# Mutational analysis of a minibinder against a DUF5655 domain-containing protein

The target is a DUF5655 domain-containing protein from Micrococcales.

Target sequence: MTDEQRAWTVDDHLRDADPAHVELWRQVVALVEACGPVEVHAHKTTVTFAGTRRGFAGARPTRHGVDGFLDLQREVGPDPRIVHVSPYTKRLFVHRFRITSAADLDDEFAGWVREAYAVGAGAHLS

Starting binder sequence: SVDYSNWSAEELREEIEELEEAIEELDRESNEAQEAYGDFMFGENGDDKEIEEFLRSAADKIDDQLAELFKELEGAEDQLRRLEQ

Folding the sequences together gives this model.
Amino acid sequence: MTDEQRAWTVDDHLRDADPAHVELWRQVVALVEACGPVEVHAHKTTVTFAGTRRGFAGARPTRHGVDGFLDLQREVGPDPRIVHVSPYTKRLFVHRFRITSAADLDDEFAGWVREAYAVGAGAHLS
Amino acid sequence: SVDYSNWSAEELREEIEELEEAIEELDRESNEAQEAYGDFMFGENGDDKEIEEFLRSAADKIDDQLAELFKELEGAEDQLRRLEQ
Repeated sequence: MTDEQRAWTVDDHLRDADPAHVELWRQVVALVEACGPVEVHAHKTTVTFAGTRRGFAGARPTRHGVDGFLDLQREVGPDPRIVHVSPYTKRLFVHRFRITSAADLDDEFAGWVREAYAVGAGAHLS
Repeated sequence: SVDYSNWSAEELREEIEELEEAIEELDRESNEAQEAYGDFMFGENGDDKEIEEFLRSAADKIDDQLAELFKELEGAEDQLRRLEQ
């Protein structure tokens, strides 16, 4: 690991954030980790989650709550938690989300996380 | 895609190794493209449609190449499994 890769840490995103939003972020991470093994990577802009083949999601606490993204094989919504959907490749759409309360982390959201986890394992390639 | 039905087990093993190496290289390129897109999306110029299209096009090309190699790998693995059962 290069010094540049170790310049950013998860704590860089958490230490100055609202504790309630950090707790919400931890709940998002718990949904991600519930899908199976993941690698957690800290970047300048956010914290990302990778499966066996590629990254599939990211999340960070912000003043609004938790902002993040999910790489999905379809467009979901409309839904107030989905701020924007960007076509990325023929097989993938990047969904930017904003979570403002624990109620937003329902079974439907967990299902989207599981779909993104499958992309992390390469489901979009078959 | 490649028709592996007349390939020997030895040929299939060599092909699988070559496909796995090519897939590893394209996986690295895909991750680099993904990081570049993330930097763009969350950066100051995240609304520039020309930059977005350039990054998307590069990622899409790599994604198509990966999908084809993965399909070929599955085909070779399936044929090898049939020969060895």

Every structure and binding effect described here is predicted by computation rather than measured.

## L66I

L66, on the binder's second helix, rests against target L125. Compared with the parent, here the starting design, the binder carrying L66I shows a predicted loss of affinity. Isoleucine still meets L125, so the contacts do not explain the loss, although a β-branched side chain may suit the helix less well. L66 is kept.

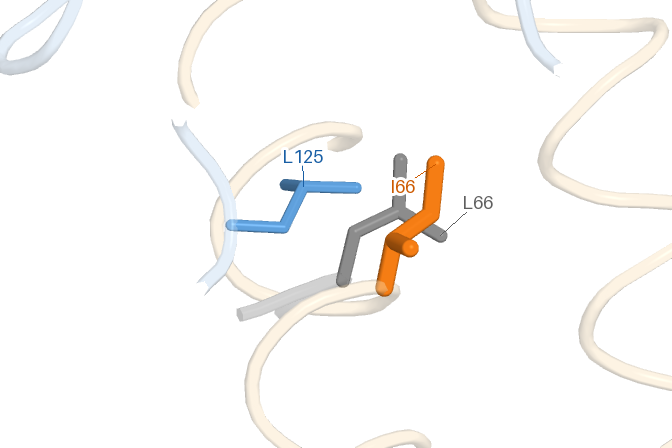
L66I beside target L125, with the old side chain in gray, the new one in orange and the target in blue. Only one of the repeated predictions is pictured each time, with dashes for its possible hydrogen bonds; the discussion ignores those that don't recur across predictions.

## D27V, A33S, D64N and A67P

Binder D27 forms a salt bridge with target R53, and binder D64 with target K90 and R91. Binder A33 only grazes target Y88, as A67 does target R91 and L125. With these mutations, predicted binding is far down on the parent.

V27 and N64 lose their salt bridges, P67 lies against target L125, and binder D63 trades target R91 for R54. Both the lost charges and a proline within a helix are plausible causes. None of the four is kept.

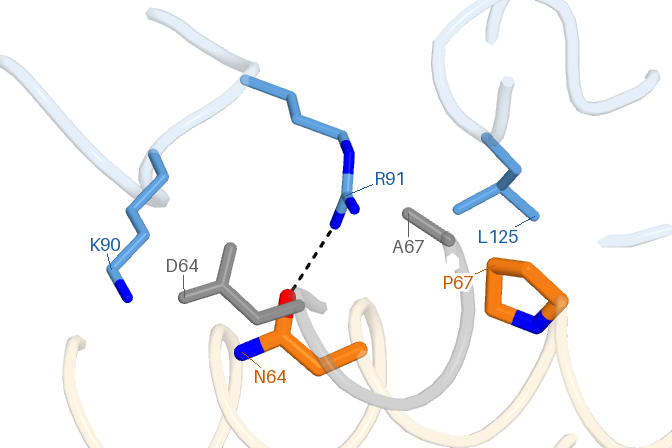
D64N and A67P with target K90, R91 and L125.

## R56T

R56, on the binder's second helix, lies over target P87 and Y88 and hydrogen-bonds to the P87 backbone. With R56T installed, the design is predicted to be a superior binder.

Threonine retains only the Y88 contact, while binder N31 gains a hydrogen bond to the backbone of target R53. Removing a flexible, positive side chain near a basic surface may outweigh the lost contacts. This mutant becomes the parent.

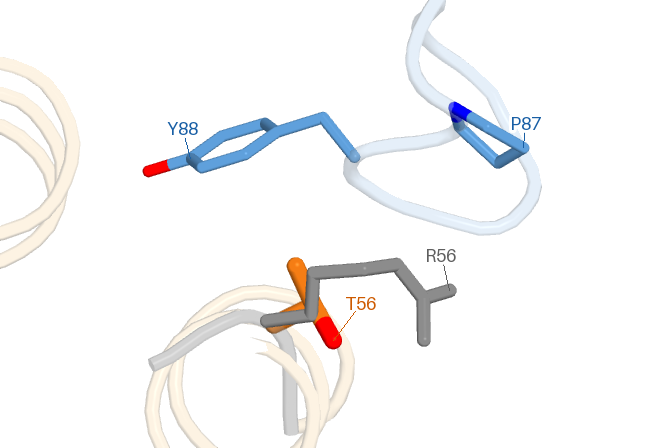
R56T with target P87 and Y88.

## I23Y, Q34D, E35A and M41Q

On the binder's first helix, Q34 hydrogen-bonds with target G55, D71 and Y88, and M41 sits against target V94 and R96. Binder I23 brushes target R53, and E35 has no lasting partner. Should these mutations be adopted, the target is expected to be held far more weakly.

The mutant cannot be placed reliably on the target. Aspartate at 34 may repel target D71, and glutamine at 41 may weaken hydrophobic packing, but neither is tested alone. The parent stands.

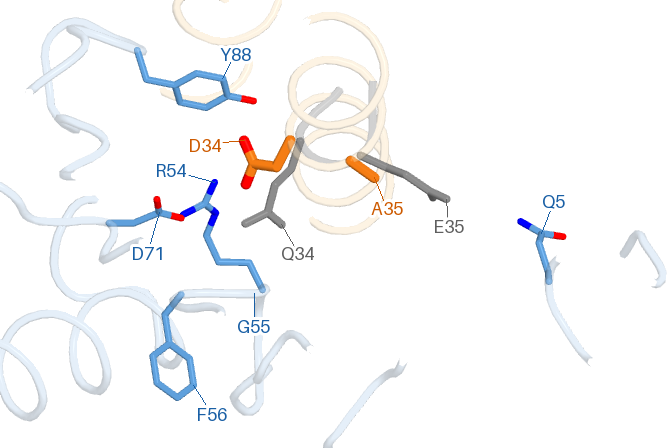
Q34D and E35A overlaid on the parent's pose, with target residues including G55, D71 and Y88.

## F42D and D64N

Binder F42 nestles against target T45, F69 and R96, while binder D64 pairs with target K90 and R91. In this binder, F42D and D64N together greatly reduce predicted binding.

No dependable binding mode emerges. A small, charged aspartate is probably a poor substitute for a ring beside target F69, and asparagine cannot form salt bridges, so either mutation could contribute. Both are discarded.

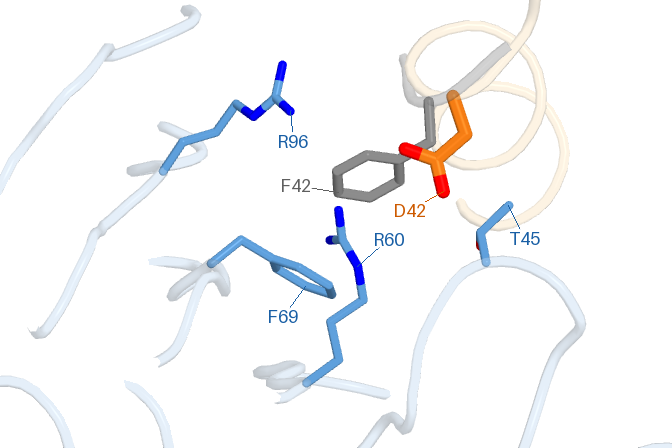
F42D overlaid on the parent's pose, with target T45, R60, F69 and R96.

## S30K, N31D, A33E and L66W

Binder N31 hydrogen-bonds to the backbone of target R53, and L66 meets target L125. Binder S30 and A33 lightly touch target R54 and Y88, respectively. The mutant is predicted to bind far less avidly than the parent.

Its position on the target is too uncertain to assign contacts. Lysine may repel target R54, aspartate lacks asparagine's hydrogen-bond donor, and tryptophan may crowd target L125. The parent is retained.

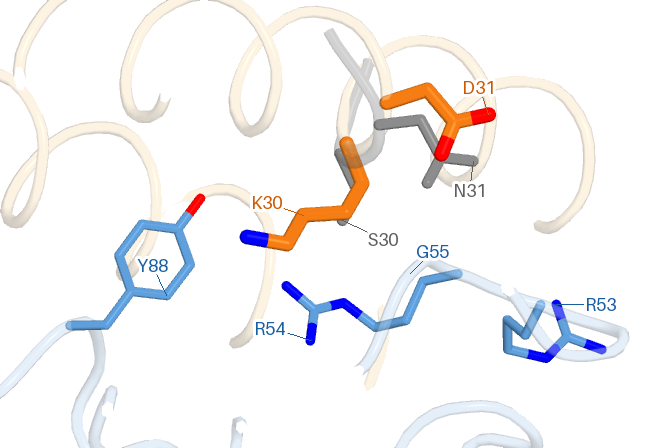
N31D and S30K overlaid on the parent's pose, with target R53, R54, G55 and Y88.

## G38I and F70H

G38, on the binder's first helix, makes no consistent contact, while F70, on the second, leans on target R53 and L125. Compared with the parent, the binder carrying both mutations shows a gain in computed affinity.

I38 now reaches target F69. H70 keeps only the L125 contact, and binder N31 loses its bond to target R53. Isoleucine plausibly fills a hydrophobic gap and steadies the helix relative to glycine, though its share of the gain is not isolated. Both mutations pass into the parent.

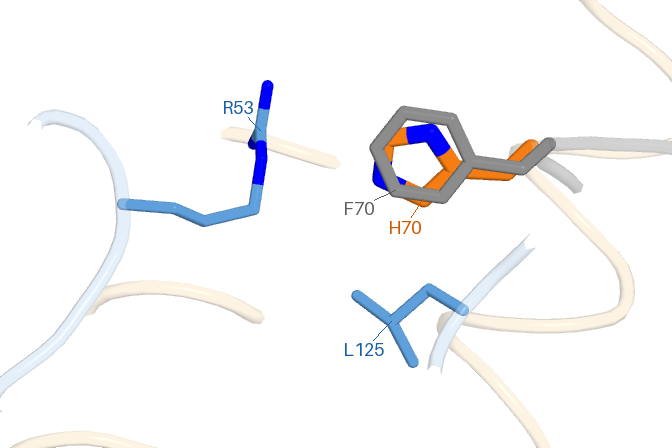
F70H with target R53 and L125.

## D27Q, N31W, E35S and F42T

Binder D27 pairs with target R53, N31 skims target R53 to G55, and E35 touches target H43. Binder F42 covers target T45, T46, F69 and R96. With all four replaced, modelled binding falls far below the parent's.

The prediction offers no trustworthy complex. This is the second large loss involving F42, which suggests that its ring matters, although the missing charge at 27 or the bulk at 31 could also be responsible. Nothing is carried forward.

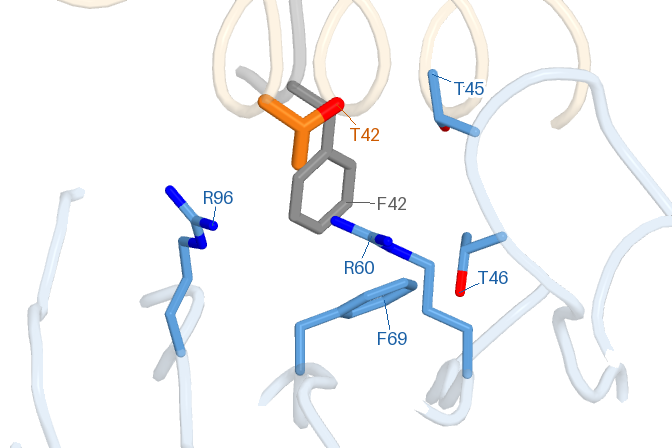
F42T with target T45, T46, R60, F69 and R96.

## A33G, I38V, M41L and H70Y

Binder I38 and M41 share target F69, with M41 extending to target V94 and R96. Binder H70 meets target L125, and A33 just reaches target Y88. With these mutations installed, the design is expected to be an inferior binder.

V38 still contacts target F69, but L41 makes only glancing contact with target S86, V94 and R96, and Y70 shifts to target R53. Branched leucine may lack methionine's reach, and glycine may loosen the helix. The parent is unchanged.

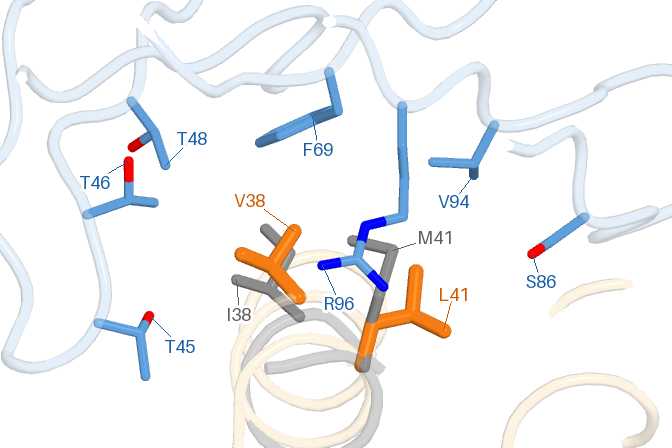
M41L and I38V with target residues including F69, S86, V94 and R96.

## Q34H and Y37F

Binder Q34 hydrogen-bonds with target G55, D71 and Y88, and binder Y37 lies against target Y88 and V94. Should this pair be adopted, the target is predicted to be held about equally tightly.

H34 loses the G55 hydrogen bond, keeps the other two and presses against target G55, F69, D71 and Y88. F37 adds contact with target S86. The broader packing may simply offset the lost bond, and the pair is not adopted.

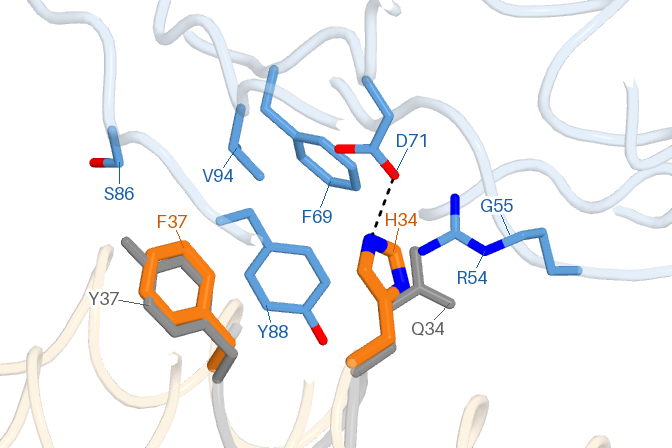
Q34H and Y37F with target residues including G55, F69, D71, S86, Y88 and V94.

## Y37F

This mutation alone removes the hydroxyl from binder Y37, whose ring contacts target Y88 and V94. By prediction, the Y37F mutant should bind much as the parent does.

Phenylalanine preserves both contacts and also touches target S86, so the ring appears to matter more than the hydroxyl. The result also implies that Q34H is roughly neutral in the preceding mutant. Y37 stays.

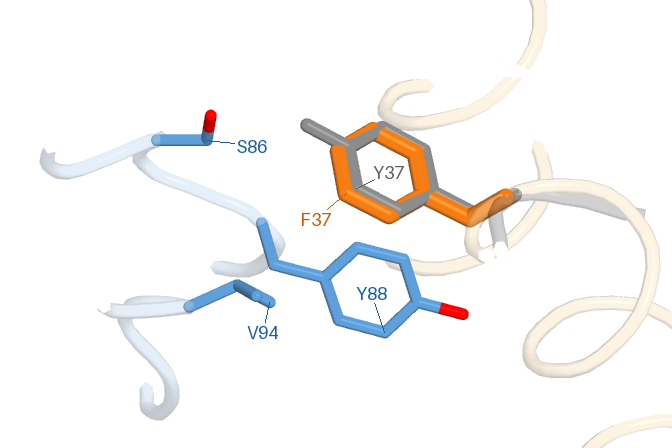
Y37F with target S86, Y88 and V94.

## I23M, Q34H, E35Q and E44P

Binder Q34 bonds with target G55, D71 and Y88, and E35 rests on target H43. Binder I23 scarcely meets target R53, and E44, in a loop, has no stable contact. Compared with the parent, the binder carrying these mutations shows a predicted gain in affinity.

H34 again packs broadly, Q35 adds a hydrogen bond to target H43, and binder N31 bonds to the backbone of target R53 and G55. M23 and P44 gain no contacts. Since Q34H seems neutral earlier, the benefit may come from the H43 bond, a stiffer loop or the combination. All four mutations enter the parent.

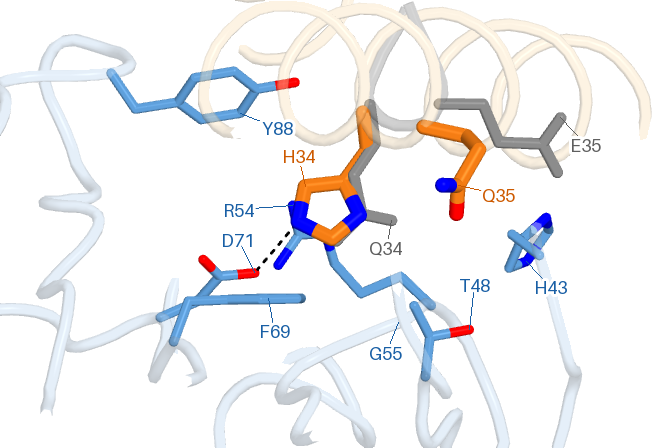
Q34H and E35Q with target residues including H43, G55, F69, D71 and Y88.

## D27E

Binder D27 forms a salt bridge with target R53, and glutamate lengthens the side chain by one methylene. In this binder, D27E does not appreciably alter predicted binding.

E27 maintains the salt bridge and adds packing against the same arginine, suggesting that this flexible partner accepts an acid of either length. D27 is retained.

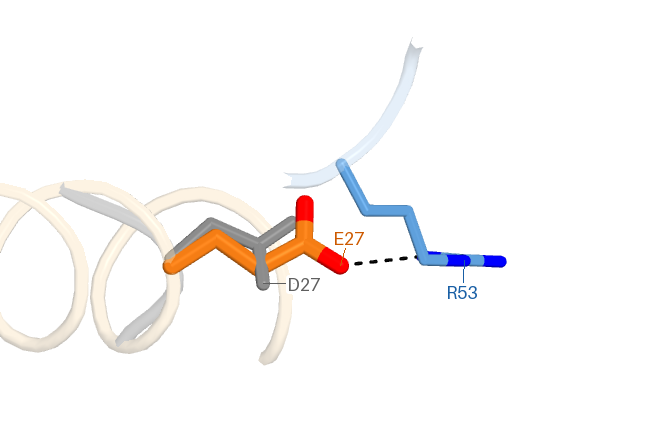
D27E with target R53.

## H34Y, M41L, F42Y and D60L

Binder H34, M41 and F42 all contact target F69, the latter two also meeting target R96. Binder D60 holds target K90 through a salt bridge and a bond to its backbone. With these mutations, computed binding is down against the parent.

Y34 and L41 both lose target F69, Y42 loses target T46 and G68, and L60 touches target T89 and K90 without polar bonds. Thinner packing around F69 and the lost charge pair are both likely contributors. The mutant is set aside.

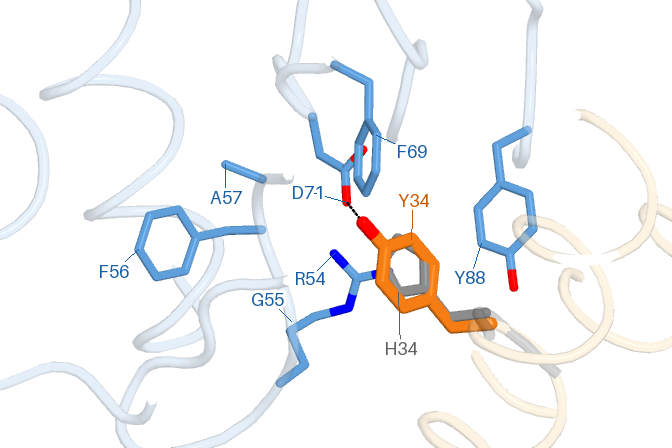
H34Y with target residues including R54, G55, F69, D71 and Y88.

## I38Y and H70Y

Binder I38 sits against target F69, and binder H70 against target L125. With both tyrosines installed, the design is modelled as an inferior binder.

Y38 keeps the F69 contact and hydrogen-bonds to target D71, while Y70 extends to target S126. However, binder H34 no longer packs against F69 or D71, and binder Y37 loses a hydrogen bond to target S86. The larger ring at 38 may displace its neighbours, although an effect of Y70 cannot be excluded. Neither mutation is kept.

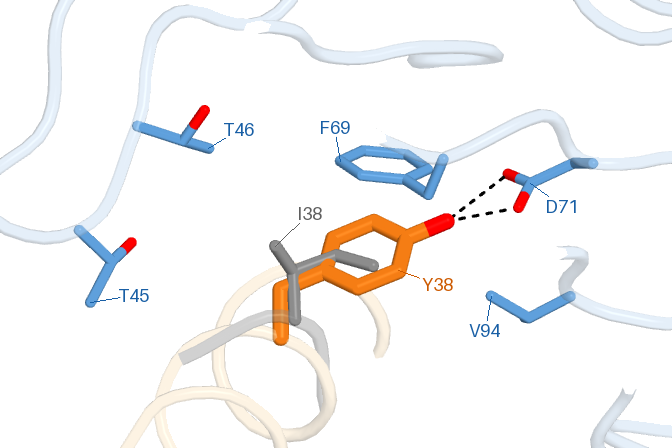
I38Y with target T45, T46, F69, D71 and V94.

## M41E and T56Y

Binder M41 spans target F69, V94 and R96, and binder T56 touches target Y88. Should both mutations be adopted, the target is expected to be held more weakly.

E41 gains a salt bridge with R96 but gives up F69 and V94. Y56 spreads across target P87 to T89 and bonds to the K90 backbone. The new polar contacts may not repay the lost hydrophobic packing, or a large residue at 56 may be unfavourable. The parent is retained.

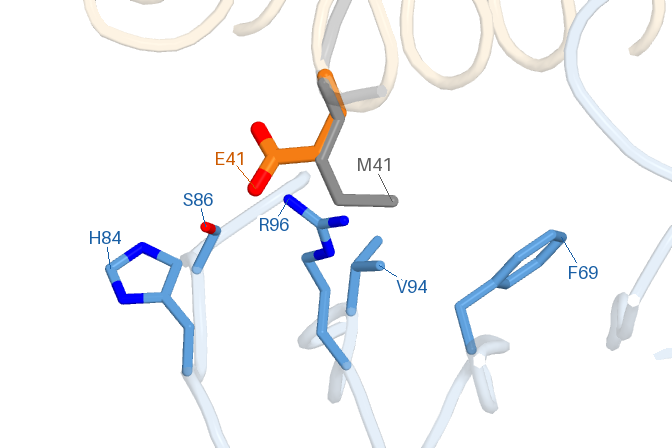
M41E with target F69, H84, S86, V94 and R96.

## The combination of I23M, Q34H, E35Q, G38I, E44P, R56T and F70H

The best design carries these seven mutations. It has a confidently modelled interface and is predicted to bind far better than the starting design.

Final sequence: SVDYSNWSAEELREEIEELEEAMEELDRESNEAHQAYIDFMFGPNGDDKEIEEFLTSAADKIDDQLAELHKELEGAEDQLRRLEQ

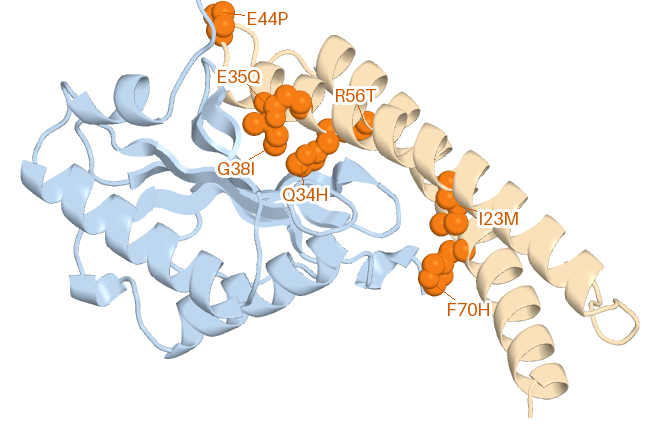
The final complex, with the target in pale blue, the binder in pale orange and the mutated side chains as orange spheres.

The predictions favour a first helix that covers target F69, Y88, V94 and R96 with hydrophobic side chains: tyrosine or phenylalanine at 37, isoleucine at 38, methionine at 41 and phenylalanine at 42. Beside these, they favour neutral hydrogen-bonding residues, with binder N31 facing the target backbone, histidine or glutamine at 34 facing target D71, and Q35 facing target H43. Acids at binder positions 27, 60, 63 and 64 complement target R53, K90 and R91. On the second helix, threonine is preferred to arginine at 56, and L66 and H70 cover target L125.

The predictions disfavour isoleucine at 66. With less certainty, because these mutations occur only in combinations, they also argue against removing the interface acids, replacing M41 or F42, placing an acid opposite target D71, enlarging I38 or introducing proline or glycine into a helix.